# Designing a nanobody against a DUF971 family protein from Ilumatobacter

The target is a DUF971 family protein from Ilumatobacter, or possibly one domain of it.

Target sequence: MSAGDVVGIEVERDSHMAVTFDDDVTVRYGVGELRLACPCATCVGRRNAGESVSPAVERGELVSITDAALAGAFGINLDWSDGHRTGIYAWTYLREAFDTGRLGTAA

Starting nanobody, numbered sequentially along the chain: EVQLVESGGGLVQTGDSLRLSCAASGSVFNIGVLAWFRQAPGKQRELVARVLLSGVANYADFAKVRFTISRDTAKQTVYLQMSSLRPEDTAVYYCAVLLVDIDYWGQGTQVTVSS

Here is the predicted structure of the unmutated complex.
């Protein structure tokens, strides 16, 4: 069963994260869109309440990935220059968001 | 409160061009995928075009040649330029902001293309 296995990850801290999935699809996720799409409970709650997730990104300011750590086999934890660090991005979350046109572009 | 307001619809003839606009209160177009959908009577709402935050645009097959989506982030406005309009393009056109867990929709603007 392919659970969205990943065979390659590249992080360009000020620009994007590129993920290559086991079906040889590579998706590029911009840092701004990733920050706004953070899946942590706080950010989900803010989006569902119509509240700002990241005022800096909404104003067009750059946020950068300051650290990235694998979360077991299922995802990646991203730390951000605005101090946010609670988001664990499951590979299945990233892939579904791409497949439904909400995040990322084909590389 | 996020409000999306479409404008620019109307009655036109086959072959005409038309530009739809969608304006938002606040900076909502800086946070998600911007899209145009349409719904003809008796049909399901269908994607026409979308533009990602990165600036990359995708189009439905029927729109690839004839329609162009664009955004003006300074004005918080997204456009749909439609050319070579056909009676089959008759529909209510909706703009939307698509986020990963919630979508915002406008109320729609009617486009009617006569033969």
């Amino acid at each position: 069963m392919s659970a969205g296995d990943v065979v390659g990850i590249e992080v360009e801290r000020d620009s994007h994260m590129a993920v290559t999935f086991d079906d040889d699809v590579t998706v590029r996720y911009g840092v701004g869109e990733l920050r706004l799409a953070c899946p942590c409970a706080t950010c989900v709650g803010r989006r569902n309440a119509g509240e700002s997730v990241s005022p800096a990104v909404e104003r067009g300011e750059l946020v950068s990935i300051t650290d990235a750590a694998l979360a077991g086999a299922f995802g990646i934890n991203l730390d951000w220059s605005d101090g946010h660090r609670t988001g664990i991005y499951a590979w299945t979350y990233l892939r579904e968001a791409f497949d439904t046109g909400r995040l990322g572009t084909a590389a | 409160e996020v409000q999306l307001v479409e404008s620019g619809g109307g009655l036109v003839q086959t072959g005409d061009s038309l530009r739809l606009s969608c304006a938002a209160s606040g900076s909502v177009f800086n946070i998600g995928v911007l899209a145009w959908f349409r719904q003809a009577p008796g049909k399901q709402r269908e994607l026409v075009a979308r533009v990602l935050l990165s600036g990359v645009a995708n189009y439905a097959d029927f729109a690839k040649v004839r329609f162009t989506i664009s955004r003006d982030t300074a004005k918080q406005t997204v456009y749909l330029q439609m050319s070579s309009l056909r009676p089959e393009d008759t529909a209510v056109y909706y703009c939307a902001v698509l986020l990963v867990d919630i979508d915002y929709w406008g109320q729609g603007t009617q486009v009617t293309v006569s033969s």

Every structure and outcome here is computed with a structure prediction model, not measured in an experiment.

## CDR3 and CDR2

The first design, L99I, is predicted to be harmful relative to the starting nanobody, which serves as the reference. In the binder's CDR3, Leu99 makes a hydrogen bond through its backbone to target Arg102. Ile99 only grazes target Arg47 and Arg102, and binder Arg50 also loses its hydrogen bond to the backbone of target Thr100. Isoleucine branches next to the main chain, which may disturb the way the loop lies.

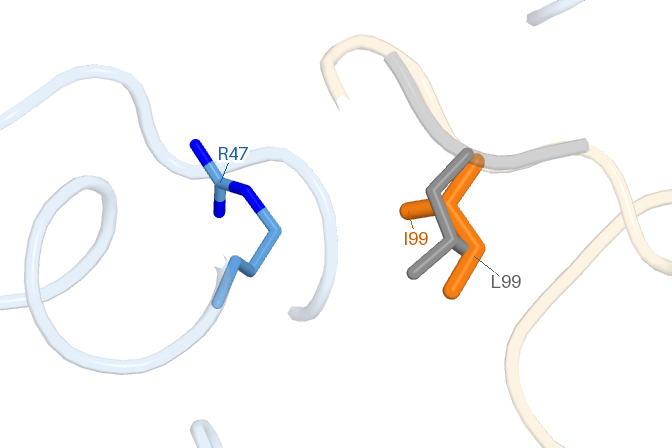
L99I beside target Arg47, with the old side chain in gray, the new one in orange and target residues in blue. These views use one predicted model apiece and draw its polar contacts as dashes; the discussion ignores those that don't recur across predictions.

One position earlier, L98K is also predicted to be harmful. Binder Leu98 lies against target Arg102, whereas with lysine the model cannot place the nanobody reliably. A positive charge next to an arginine is a plausible cause.

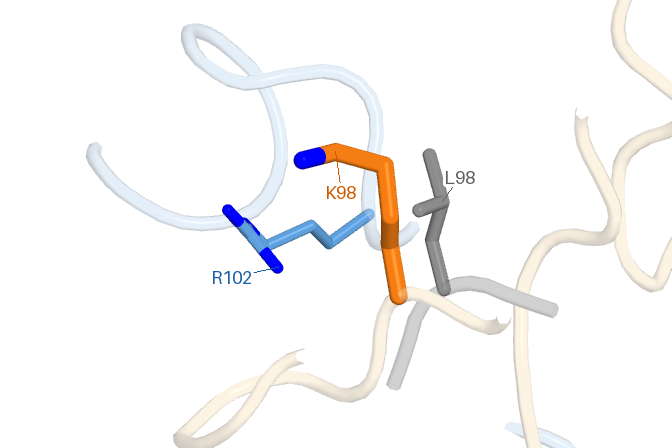
L98K with target Arg102.

The opposite charge, L98D, is predicted to be very harmful. Aspartate might seem a natural partner for target Arg102, but the leucine contact gives way to an uncertain binding mode. Since both charges fare poorly, the position probably needs a nonpolar surface.

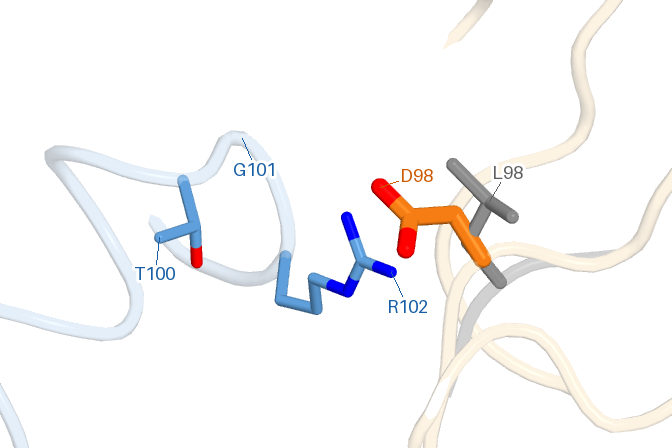
L98D laid onto the reference pose, with target Thr100, Gly101 and Arg102.

D103Q is predicted to do great harm. Binder Asp103 forms a salt bridge with target Arg102, and with glutamine no dependable pose emerges. Glutamine can make hydrogen bonds but is neutral, which suggests that the charge matters here.

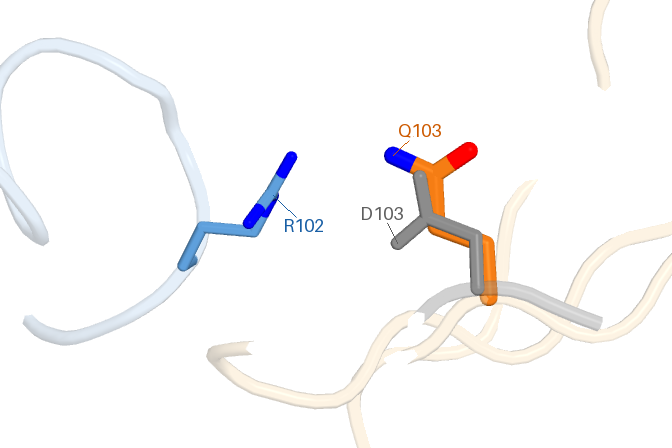
D103Q with target Arg102.

The prediction for V100L is harmful. Binder Val100 nestles against target Ala37, Arg47 and Leu103, while the leucine design has no well-defined placement. Both side chains are hydrophobic, so the likely difference is shape: leucine is longer and branches farther from the backbone.

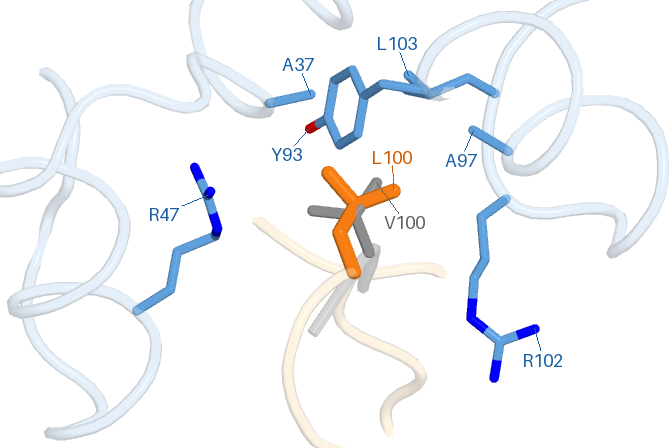
V100L among target Ala37, Arg47, Tyr93 and Leu103.

In CDR2, R50Y is predicted to be strongly harmful. Binder Arg50 hydrogen-bonds to the backbone of target Thr100, although it sits close to the like charge of target Arg102. Tyrosine removes that potential repulsion but leaves the pose unresolved. The reach and hydrogen bonding of arginine may outweigh its electrostatic cost.

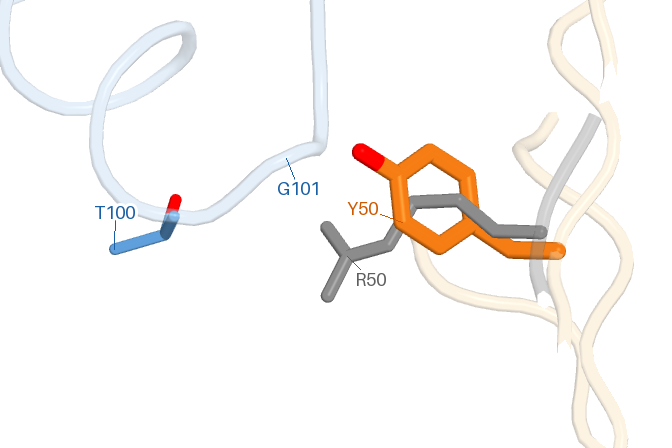
R50Y with target Thr100 and Gly101.

## CDR1 and the flanks of CDR3

F29S is predicted to be helpful, and this design becomes the reference. Neither Phe29 nor Ser29 in the binder's CDR1 keeps a steady contact with the target, so contacts do not explain the gain. A small polar residue may let the loop settle differently.

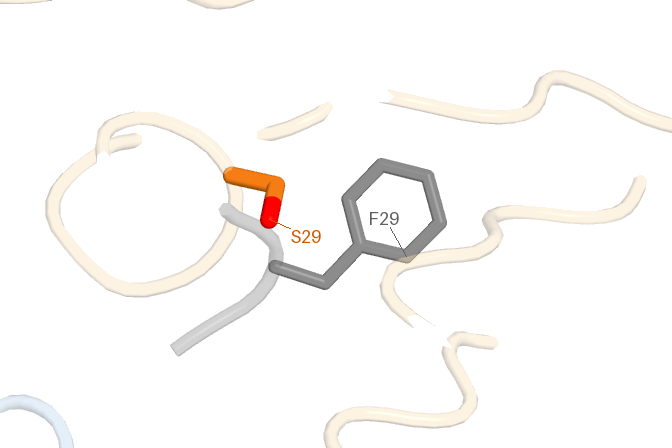
F29S, with no target residue close enough to be drawn.

Against this new reference, L99F is predicted to be harmful. Like Leu99, binder Phe99 touches target Arg47 and keeps the backbone hydrogen bond to target Arg102. The changes lie elsewhere: binder Val28 gains contact with target Glu51, but binder Asn30 leaves target Glu58 and binder Val100 leaves target Arg47. As with isoleucine, a different shape at position 99 seems to unsettle other contacts.

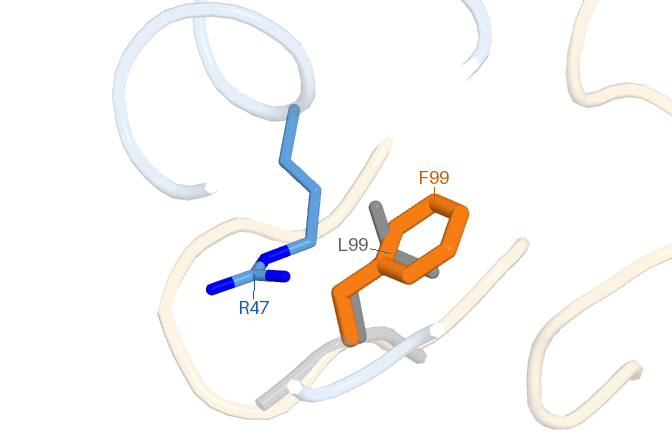
L99F with target Arg47.

Y104V is predicted to be highly harmful. In the reference, binder Tyr104 hydrogen-bonds to the target backbone at Arg47, Asn48 and Gly50. Valine has neither the length nor the hydroxyl for that role, which may be why the model finds no convincing arrangement.

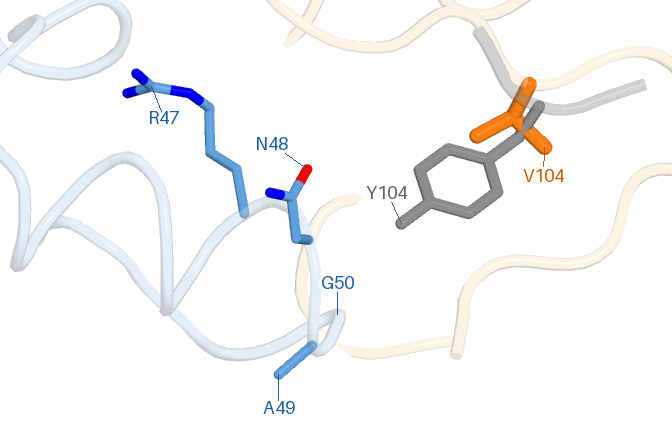
Y104V with target Arg47, Asn48, Ala49 and Gly50.

## Positions 32 and 33 of CDR1

G32L is predicted to be helpful and is carried forward with F29S as the reference. Binder Gly32 has no lasting target contact, whereas Leu32 rests against target Glu33, Leu36 and Leu103, apparently covering a largely nonpolar patch.

The pose shifts too. Binder Ser29 now meets target Ser52, and binder Asn30 touches target Arg47 and hydrogen-bonds to the backbone of target Glu51. Binder Asn30 and Ile31 stop packing against target Glu58, and binder Val56 leaves target Thr105. The gain may reflect this rearrangement as well as the leucine's own contacts.

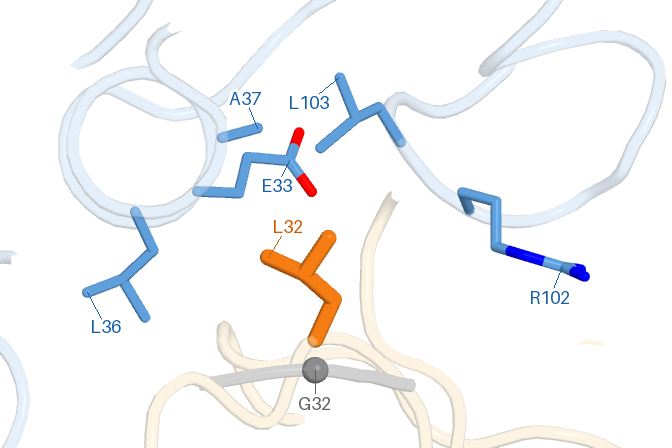
G32L with target Glu33, Leu36, Ala37 and Leu103.

Next door, V33A is predicted to be harmful. Binder Val33 sits against target Arg102, but the shorter alanine only brushes target Gly101. Binder Leu32 trades target Leu36 for Arg102, and binder Val56 regains target Thr105. These adjustments apparently cannot make up for the lost valine contact.

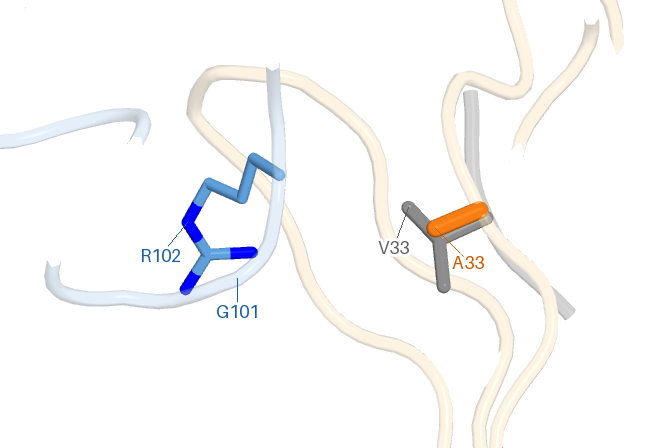
V33A with target Gly101 and Arg102.

Going larger with V33I is predicted to be much more harmful than keeping valine. Binder Ile33 still contacts target Arg102, but binder Leu53 loses target Glu33. The added carbon may push CDR2 away from the surface. With alanine and isoleucine both unfavorable, the space appears closely matched to valine.

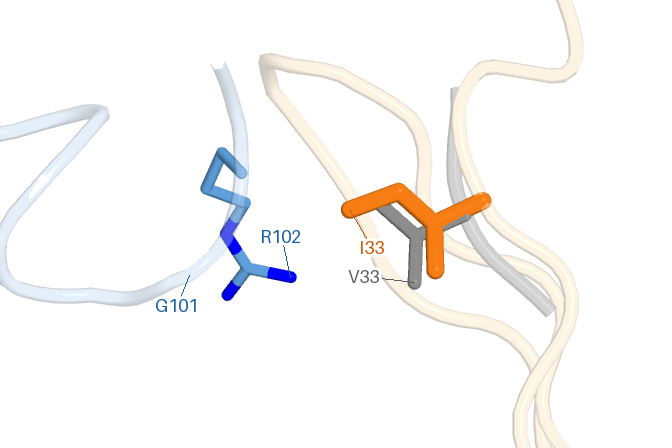
V33I with target Gly101 and Arg102.

## The CDR3 tip and its surroundings

For V100P, the predicted effect is severely harmful. In the current reference, binder Val100 contacts target Ala37, Arg47 and Tyr93, and proline keeps only Tyr93. Other CDR3 residues find new partners: binder Leu99 touches target Arg47, Ile102 touches target Asn48, and Tyr104 hydrogen-bonds to the backbone of target Arg47. Meanwhile, binder Ser29 loses target Ser52, and binder Asn30 loses its packing and hydrogen bond with target Val53. Proline's rigid ring probably reshapes the loop at the expense of CDR1.

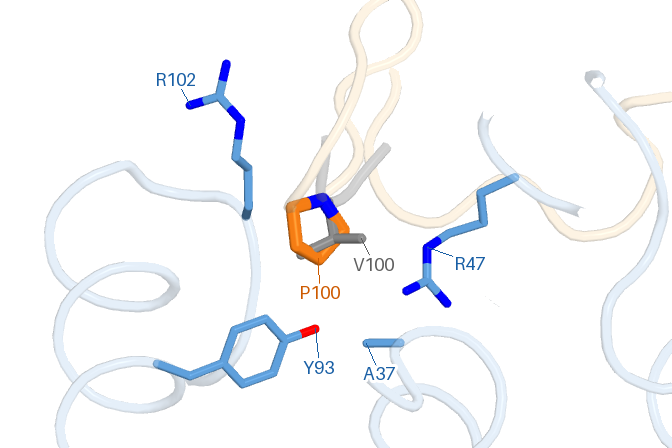
V100P with target Ala37, Arg47 and Tyr93.

L98E is predicted to be very harmful as well. Binder Leu98 again lies against target Arg102, and the glutamate design has no trustworthy pose. The extra reach over aspartate does not help, which supports the inference that this position suits a nonpolar side chain better than a charged one.

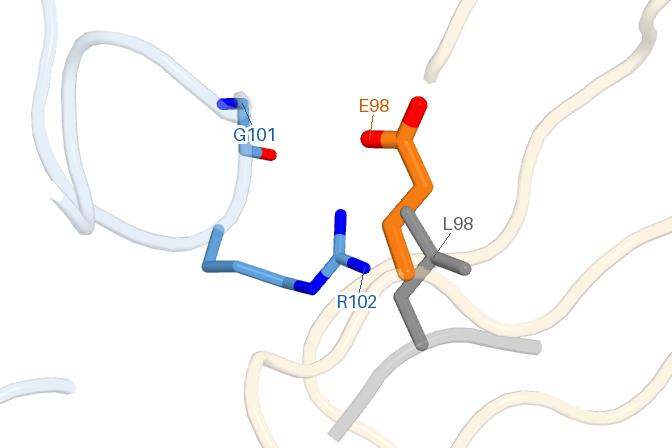
L98E laid onto the reference pose, with target Gly101 and Arg102.

V100K is predicted to be markedly harmful. Valine's fit against target Ala37, Arg47 and Tyr93 is replaced by an uncertain placement of the nanobody. Lysine would bring a positive charge into a mostly nonpolar site beside an arginine, a likely mismatch.

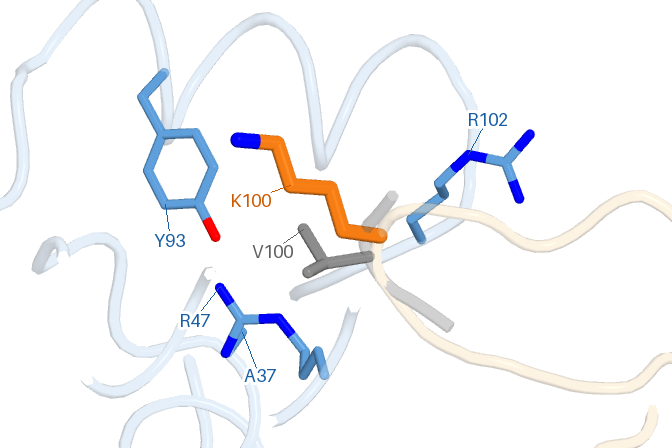
V100K with target Ala37, Arg47, Tyr93 and Arg102.

V100I is predicted to be helpful, and the design takes over as the reference. Binder Ile100 retains target Ala37, Arg47 and Tyr93 and also reaches target Leu103, although binder Leu32 loses target Leu36. Isoleucine keeps valine's branch at the beta carbon and adds one carbon. Leucine, proline and lysine all lack that branch, so the site seems to favor a beta-branched hydrophobe that fills it well.

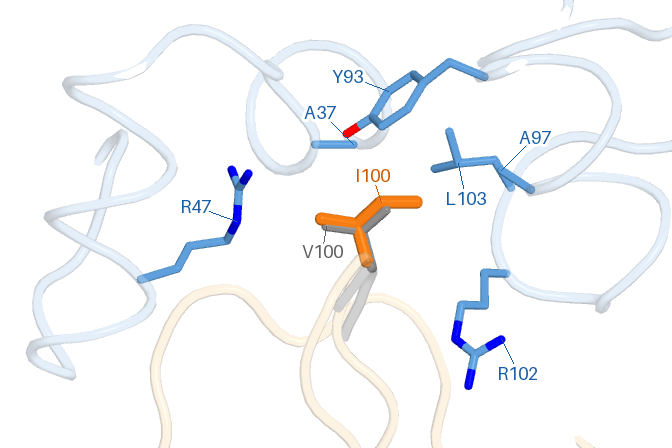
V100I among target Ala37, Arg47, Tyr93 and Leu103.

In neighboring CDR1, L32F is predicted to be very harmful. Binder Leu32 contacts target Glu33 and Leu103, while phenylalanine keeps Leu103 and exchanges Glu33 for Leu36 and Ala37. Binder Asp101 also stops packing against target Arg47. The ring finds nonpolar partners, but its bulk may crowd CDR3.

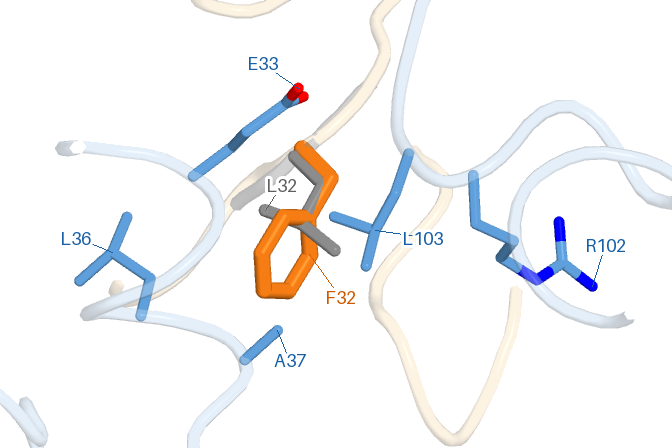
L32F with target Glu33, Leu36, Ala37 and Leu103.

## The whole interface

The best design is F29S+G32L+V100I. It is predicted to be far better than the starting nanobody, and its interface is modelled with confidence.

Final sequence: EVQLVESGGGLVQTGDSLRLSCAASGSVSNILVLAWFRQAPGKQRELVARVLLSGVANYADFAKVRFTISRDTAKQTVYLQMSSLRPEDTAVYYCAVLLIDIDYWGQGTQVTVSS

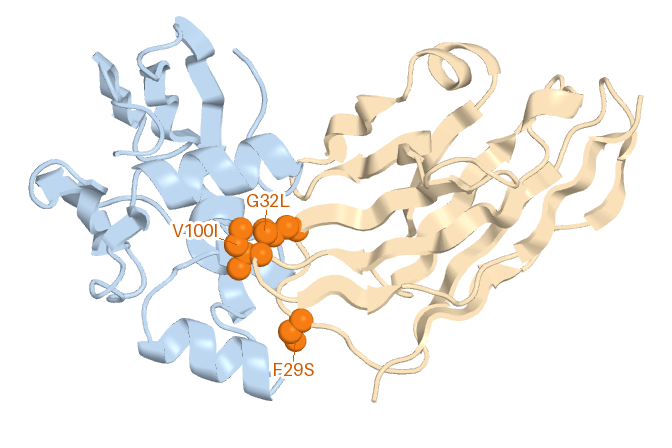
The final complex, with the target in pale blue, the binder in pale orange and the side chains that differ from the start as orange spheres.

The predictions favor a binder that covers the nonpolar surface around target Leu103 with well-fitted aliphatic side chains. Isoleucine is preferred at binder position 100, against target Ala37, Arg47, Tyr93 and Leu103. Leucine is preferred at position 32, against target Glu33 and Leu103, with binder Leu53 nearby on target Gly32 and Glu33.

The target's arginines are met by both charge and packing. Target Arg102 takes a salt bridge from binder Asp103, a hydrogen bond from the backbone of binder Leu99 and contact from binder Val33. Target Arg47 pairs with binder Asp101 and is touched by binder Asn30 and Ile102, though no swaps test those positions.

Polar side chains engage the target backbone. Binder Asn30 hydrogen-bonds to target Glu51 and Val53, and binder Arg50 now to target Gly101. Serine is favored over phenylalanine at position 29. Binder Leu98 and Tyr104 are also worth keeping, as every replacement tried is predicted to be harmful, even though their contacts are seen in earlier references rather than the final model.

The predictions argue against charges at binder position 98, glutamine at 103, tyrosine at 50, and leucine, proline or lysine at 100. They also disfavor phenylalanine at 32, phenylalanine or isoleucine at 99, and a step up or down in size at 33. On this target, a hydrophobic side chain appears to help only when its shape fits without displacing neighboring contacts.